Substitutions in a minibinder against a Silanimonas DUF4920 protein

The target is a DUF4920 domain-containing protein from Silanimonas.

Target sequence: MRTSTFRLAAALLLSLSLSPLASAASYGQPMPEGDAMPVTELLAHAEQHSGHTMKFSGRITQVCQAKGCWVMLDAGGTGIRVKTGHEFFLPKDASGTAVVFGELKPVELSAEQAQHYNEESGGGIEAGREWQILATSIVIEP

Starting binder sequence: SERDREIALLQAMIATLRAIFKYISARHDYVDAQSKKKGNSKGQKRRYAQELDRLYQQAVQVAAVLAALYARLKEVKAMQ

This is the structural model for those sequences.
Amino acid sequence: MRTSTFRLAAALLLSLSLSPLASAASYGQPMPEGDAMPVTELLAHAEQHSGHTMKFSGRITQVCQAKGCWVMLDAGGTGIRVKTGHEFFLPKDASGTAVVFGELKPVELSAEQAQHYNEESGGGIEAGREWQILATSIVIEP
Amino acid sequence: SERDREIALLQAMIATLRAIFKYISARHDYVDAQSKKKGNSKGQKRRYAQELDRLYQQAVQVAAVLAALYARLKEVKAMQ
């Protein structure tokens, strides 16, 4: 009788320990160690970081609905586009915070390029200059 | 050395899978453009959507292998 009670108790403890927990998801190459610059602080320093490869962090506001090849991060009233390059796609429903390792650079969007991004999202993308990060590694923290 | 040979093999596998990923991504772009043309029937639109999903899932699988190869390459490079 005692062994049956212990088996039931052990099964209950094991089932509780198997409860799913939300965890970070990793995409691309291994994420380097080190601090990330919040993209909300980036715009004041963007030109000095142009062409640099570094870690960034920010809240996800949009994800490419076609194939998850880019996300927008909130930079305090404007967006920073993070592109996955040619090595991975992100989940189309990705949300939360992204930590990104990649190269920051300015890009001039043509009207055609902006239209393609609008077709891949909820719209609101205009031609002109934007900052982009070409990422080799992304970690998403829900 | 054996380590150098494994690094070269991993780099070649990575280059090959990167090219395959780029191909699948370009196919997805092509099919996506075809799906948006006027005159597609409801049946054609459904077949395009199915093909786009298939290409997306194939790319996800290739990317998973790529990520594992990059992780292994990092491990092998650290073996000294």

All structures and binding effects described here are computed predictions, not laboratory measurements.

The first variant puts F21→H into the starting binder, our initial template, and its predicted binding strength is far lower. In helix 1, F21 rests against the target loop from H86 to F89. Histidine stays there and hydrogen-bonds to the target's H86 backbone, but binder Y70 loses its hydrogen bond to target E87. A polar ring may be a poor replacement for a hydrophobic one here.

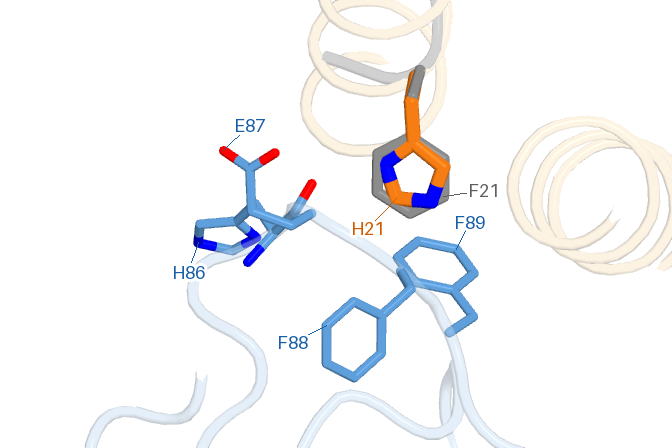
F21→H beside target H86 to F89, with the old side chain gray, the new one orange and target residues blue. Each close-up shows one of several predicted models, with close polar atoms joined by dashes; only those that persist from model to model count as bonds in the text.

Next, F21→W, Y56→Q and A67→P are computed against the template, and the outcome is strongly negative for binding. Tryptophan keeps the same neighbors, but glutamine in helix 2 loses tyrosine's contact with target F89, and the binder shifts. Proline may also strain that helix, though the effects cannot be separated.

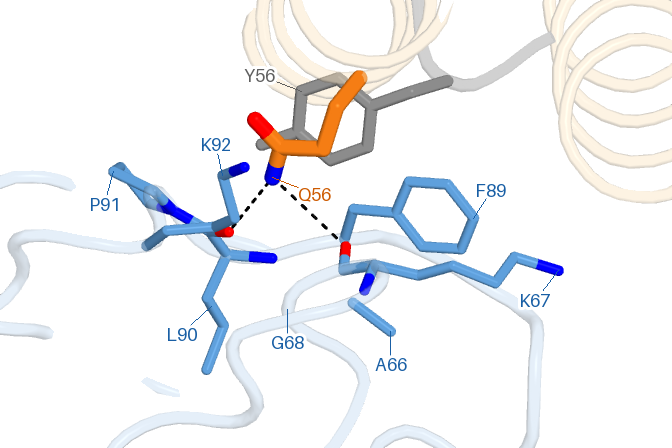
Y56→Q near target K67, F89, L90 and K92.

I'd call K36→R neutral for predicted binding. The helix 1 lysine forms a salt bridge with target E119, which arginine only grazes, suggesting that this bridge contributes little. The template keeps lysine.

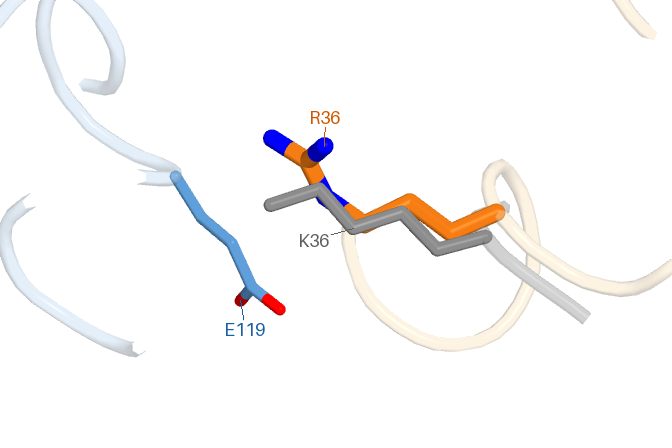
K36→R near target E119.

Computationally, the binder carrying S25→D binds more favorably than the template. This helix 1 serine hydrogen-bonds to target K67. Aspartate makes a salt bridge there instead, hydrogen-bonds to target H86 and touches target F89. Placing a negative charge beside the lysine plausibly explains the gain, and this variant becomes the template.

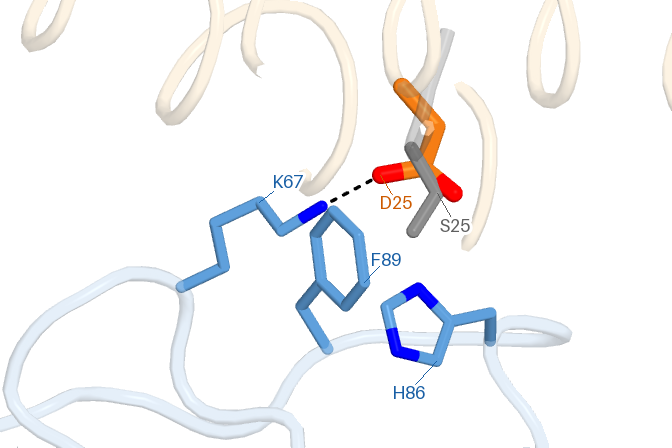
S25→D among target K67, H86 and F89.

F21→R yields a binder predicted to grip the target far less firmly than the template does. Arginine gains a salt bridge with target E87 but gives up packing against target H86 and F88. As with histidine, new polar bonds seem unable to replace hydrophobic contact.

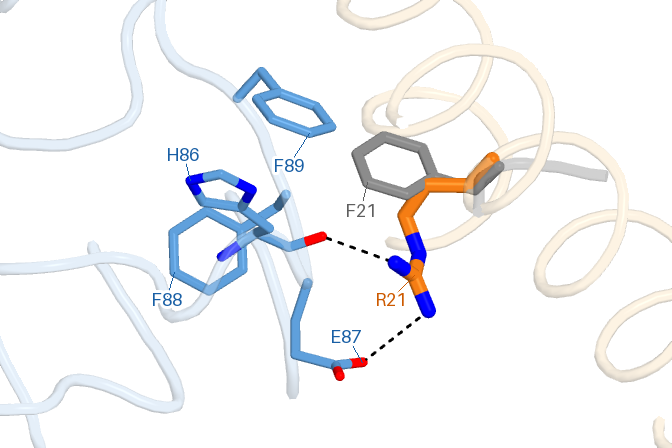
F21→R beside target H86, E87, F88 and F89.

Modelled binding strength for the A59→T variant is far lower than for the template. Both side chains reach from helix 2 to target F89, although binder Y56 now loses that ring. The contacts explain little, but a hydroxyl group may be unwelcome against this nonpolar surface.

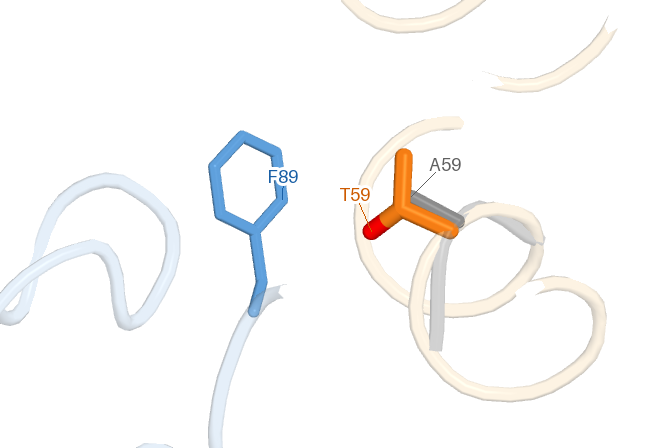
A59→T beside target F89.

Computing A59→F, Y70→V and K74→Y against the template gives a strongly negative outcome for binding. In the template, A59 touches target F89, while Y70 and K74 cover the target's G28 to P30 stretch. The variant cannot be placed reliably, so crowding at binder position 59 and lost coverage at 70 are only possibilities.

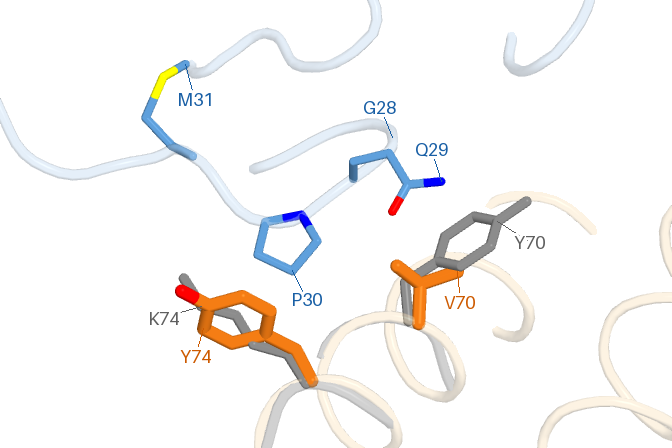
Y70→V and K74→Y, overlaid on the template's pose, near target G28 to M31.

I'd call the combination of F21→W, D29→S and Y56→R a heavy loser for predicted binding. No trustworthy arrangement of the complex emerges. The substitutions remove the acid that pairs with target K67, put a positive charge near target K67 and K92, and enlarge the ring at binder position 21. Any of these could hurt.

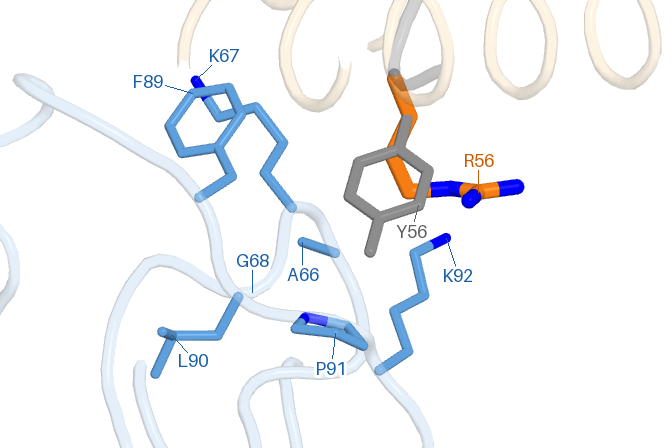
Y56→R, overlaid on the template's pose, near target K67, F89 and K92.

Computationally, the binder carrying A63→L, A67→Q and Y70→S binds much less favorably than the template. Leucine touches target F89 as well as F88, and glutamine bonds to the target's S26 backbone. Serine, however, abandons tyrosine's contacts with target G28 to P30, and binder K74 leaves P30 too. Losses at this end of helix 2 may outweigh the additions.

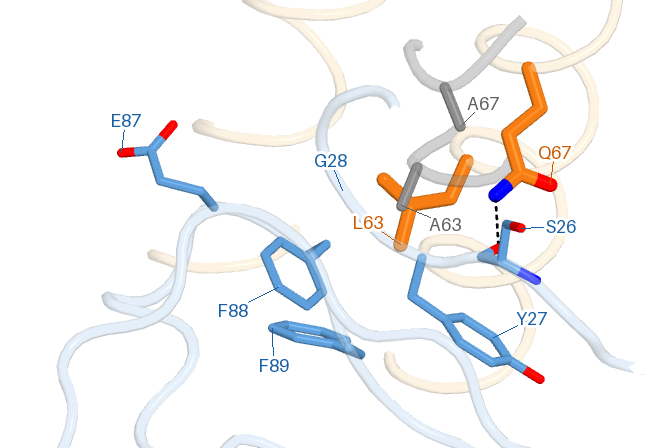
A63→L and A67→Q near target S26, G28, F88 and F89.

Together, R18→K, F21→I and D29→A yield a binder expected to grip more firmly than the template. Lysine preserves the salt bridge to target E87, isoleucine touches only target F89, and alanine drops a bridge to target K67. The binder shifts, bringing its A63 against target F89 and restoring the bond from its Y70 to target E87. Unlike histidine or arginine, isoleucine keeps position 21 hydrophobic, which may be why it is tolerated. No substitution can be credited alone, and all three enter the template.

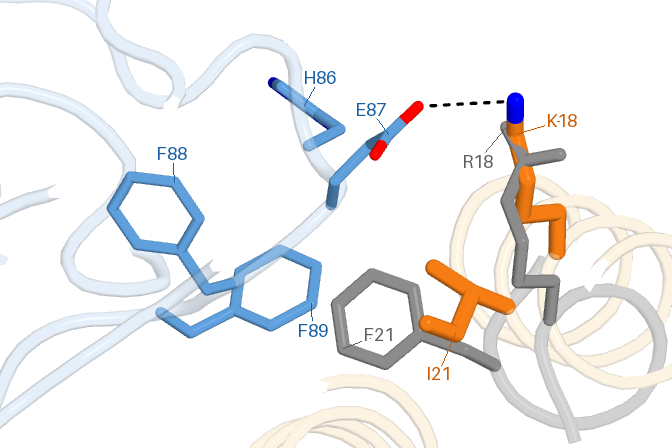
F21→I and R18→K beside target H86 to F89.

Predicted binding strength with K18→E, Y56→L and Y70→R falls far below the template's. The variant's placement is uncertain, so only the old contacts offer clues. Glutamate may repel target E87, which lysine attracts, and both tyrosines are gone, one from target K67 and K92, the other from target Q29 and E87.

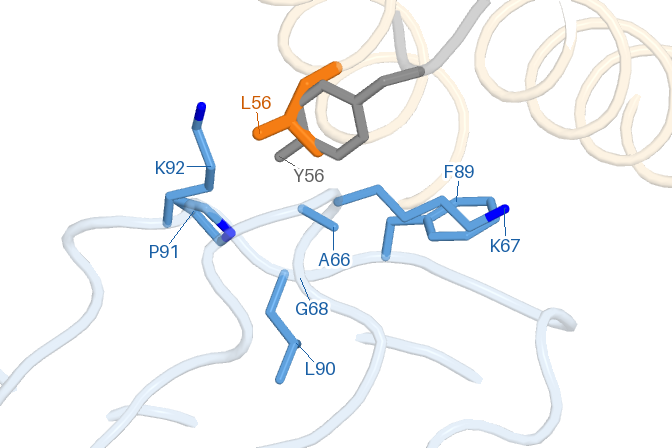
Y56→L near target K67, F89, L90 and K92.

When D53→P, A59→Y and Y70→I are computed against the template, the outcome is strongly negative, with no dependable binding geometry. Binder D53 has no stable target partner, but proline could disrupt helix 2. Tyrosine may crowd target F89, and isoleucine cannot supply the side-chain hydrogen bond to target E87.

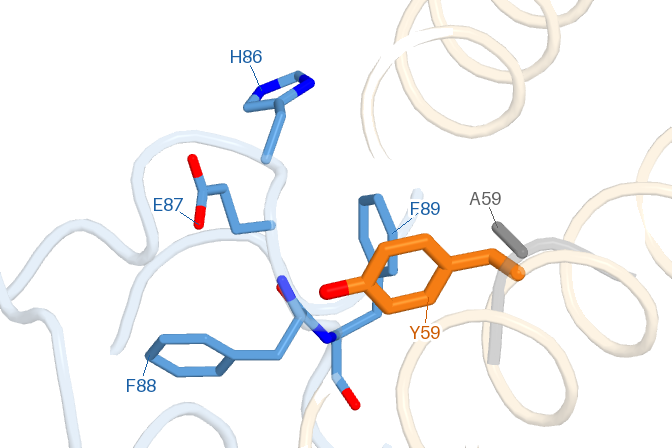
A59→Y, overlaid on the template's pose, near target H86 to F89.

I'd call A59→L, V60→R and L66→K a winning set for predicted binding. Leucine keeps the contact with target F89 using a larger nonpolar side chain. Where V60 and L66 only brush the target, R60 lies against target F89 and P91, and K66 forms a salt bridge and a backbone hydrogen bond with target E87. Binder K18 loses its own bridge to that glutamate. Helix 2 seems to engage the loop more fully, and the three substitutions join the template together.

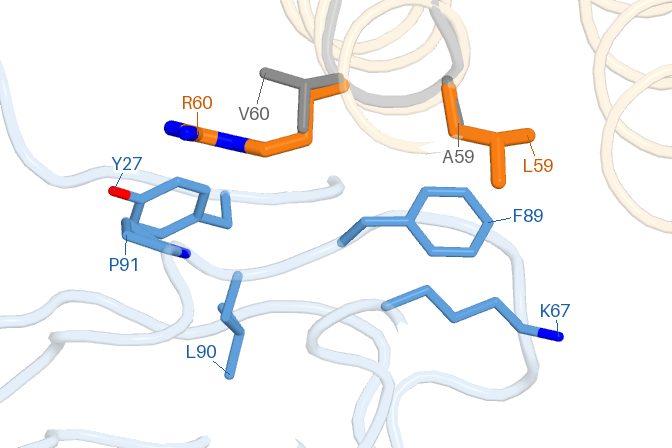
V60→R and A59→L near target Y27, K67, F89 and P91.

Computationally, the binder carrying E6→D, D25→V and A67→P compares unfavorably with the template. Binder positions 6 and 67 make little or no target contact before or after. Valine touches target H86 and F89 but forfeits aspartate's polar bonds to target K67 and H86. That loss is a likely cause, though proline in helix 2 may contribute.

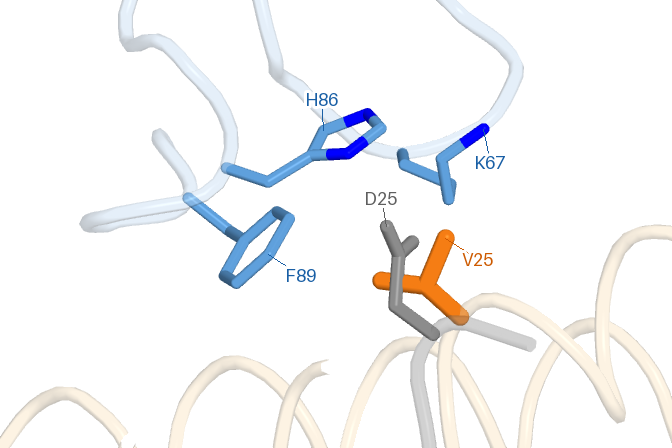
D25→V among target K67, H86 and F89.

R60→M, R72→Q and E75→K yield a binder predicted to hold on about as firmly as the template, which is retained. Methionine keeps the contacts with target F89 and P91 and adds L90, while the other two positions have no lasting target contact. Binder position 60 thus appears to depend more on a long side chain than on charge.

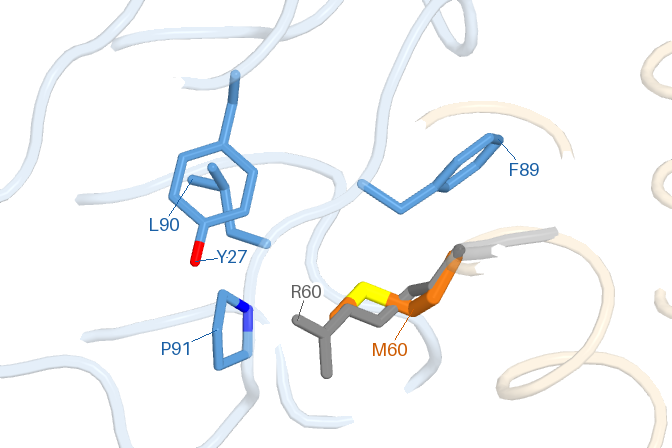
R60→M near target Y27, F89, L90 and P91.

For K18→P, K66→E and Y70→R, the computed outcome against the template is negative for binding. Reversing the charge at binder position 66 removes its bonds to target E87, and arginine only skims target Q29, where tyrosine packs. Proline makes no stable contact and may disturb helix 1, so the penalty could be shared.

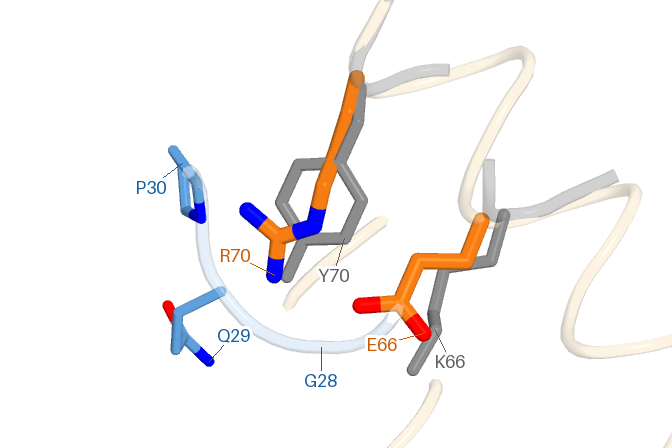
Y70→R and K66→E near target G28, Q29 and P30.

Modelled binding strength for the D25→P variant is lower than for the template. Proline still touches target H86 but loses the hydrogen bond to it and the salt bridge to target K67. Together with the serine and valine results, this supports a role for the acid, although helix distortion could also matter.

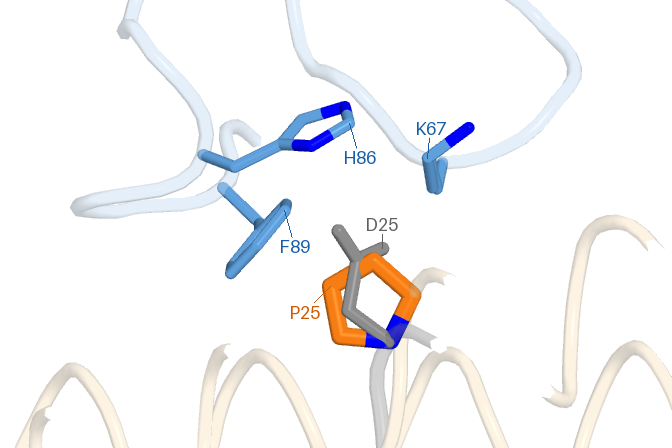
D25→P among target K67, H86 and F89.

The best design overall is the last template, carrying R18→K, F21→I, S25→D, D29→A, A59→L, V60→R and L66→K. Its interface is modelled with confidence, and it is predicted to bind far better than the starting design.

Final binder sequence: SERDREIALLQAMIATLKAIIKYIDARHAYVDAQSKKKGNSKGQKRRYAQELDRLYQQLRQVAAVKAALYARLKEVKAMQ

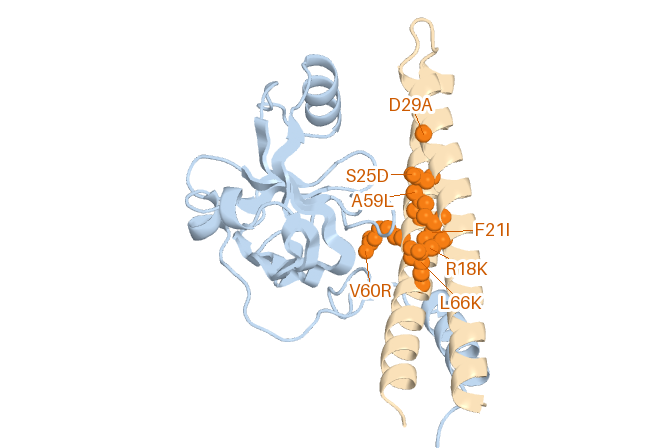
The final complex, with the target pale blue, the binder pale orange and side chains that differ from the start as orange spheres.

The predictions favor a binder that surrounds target F89 with nonpolar surface and pairs the nearby charges. On the binder, that means a hydrophobic residue such as isoleucine at 21, leucine at 59, and a long side chain such as arginine or methionine at 60, with A63 against target F88. Aspartate at 25, facing target K67 and H86, is the only gain isolated by a single substitution. Lysine at 66 appears to suit target E87, while the bridge to target E119 seems dispensable.

They also favor keeping binder Y56 against target K67 and K92, and binder Y70 against target Q29, although these tyrosines are only ever replaced alongside other residues. Histidine or arginine at binder position 21, threonine at 59 and proline at 25 are each disfavored on their own. Aromatic residues at 59, tryptophan at 21, acids facing target E87 and other helical prolines also look worth avoiding, on the weaker evidence of combined substitutions.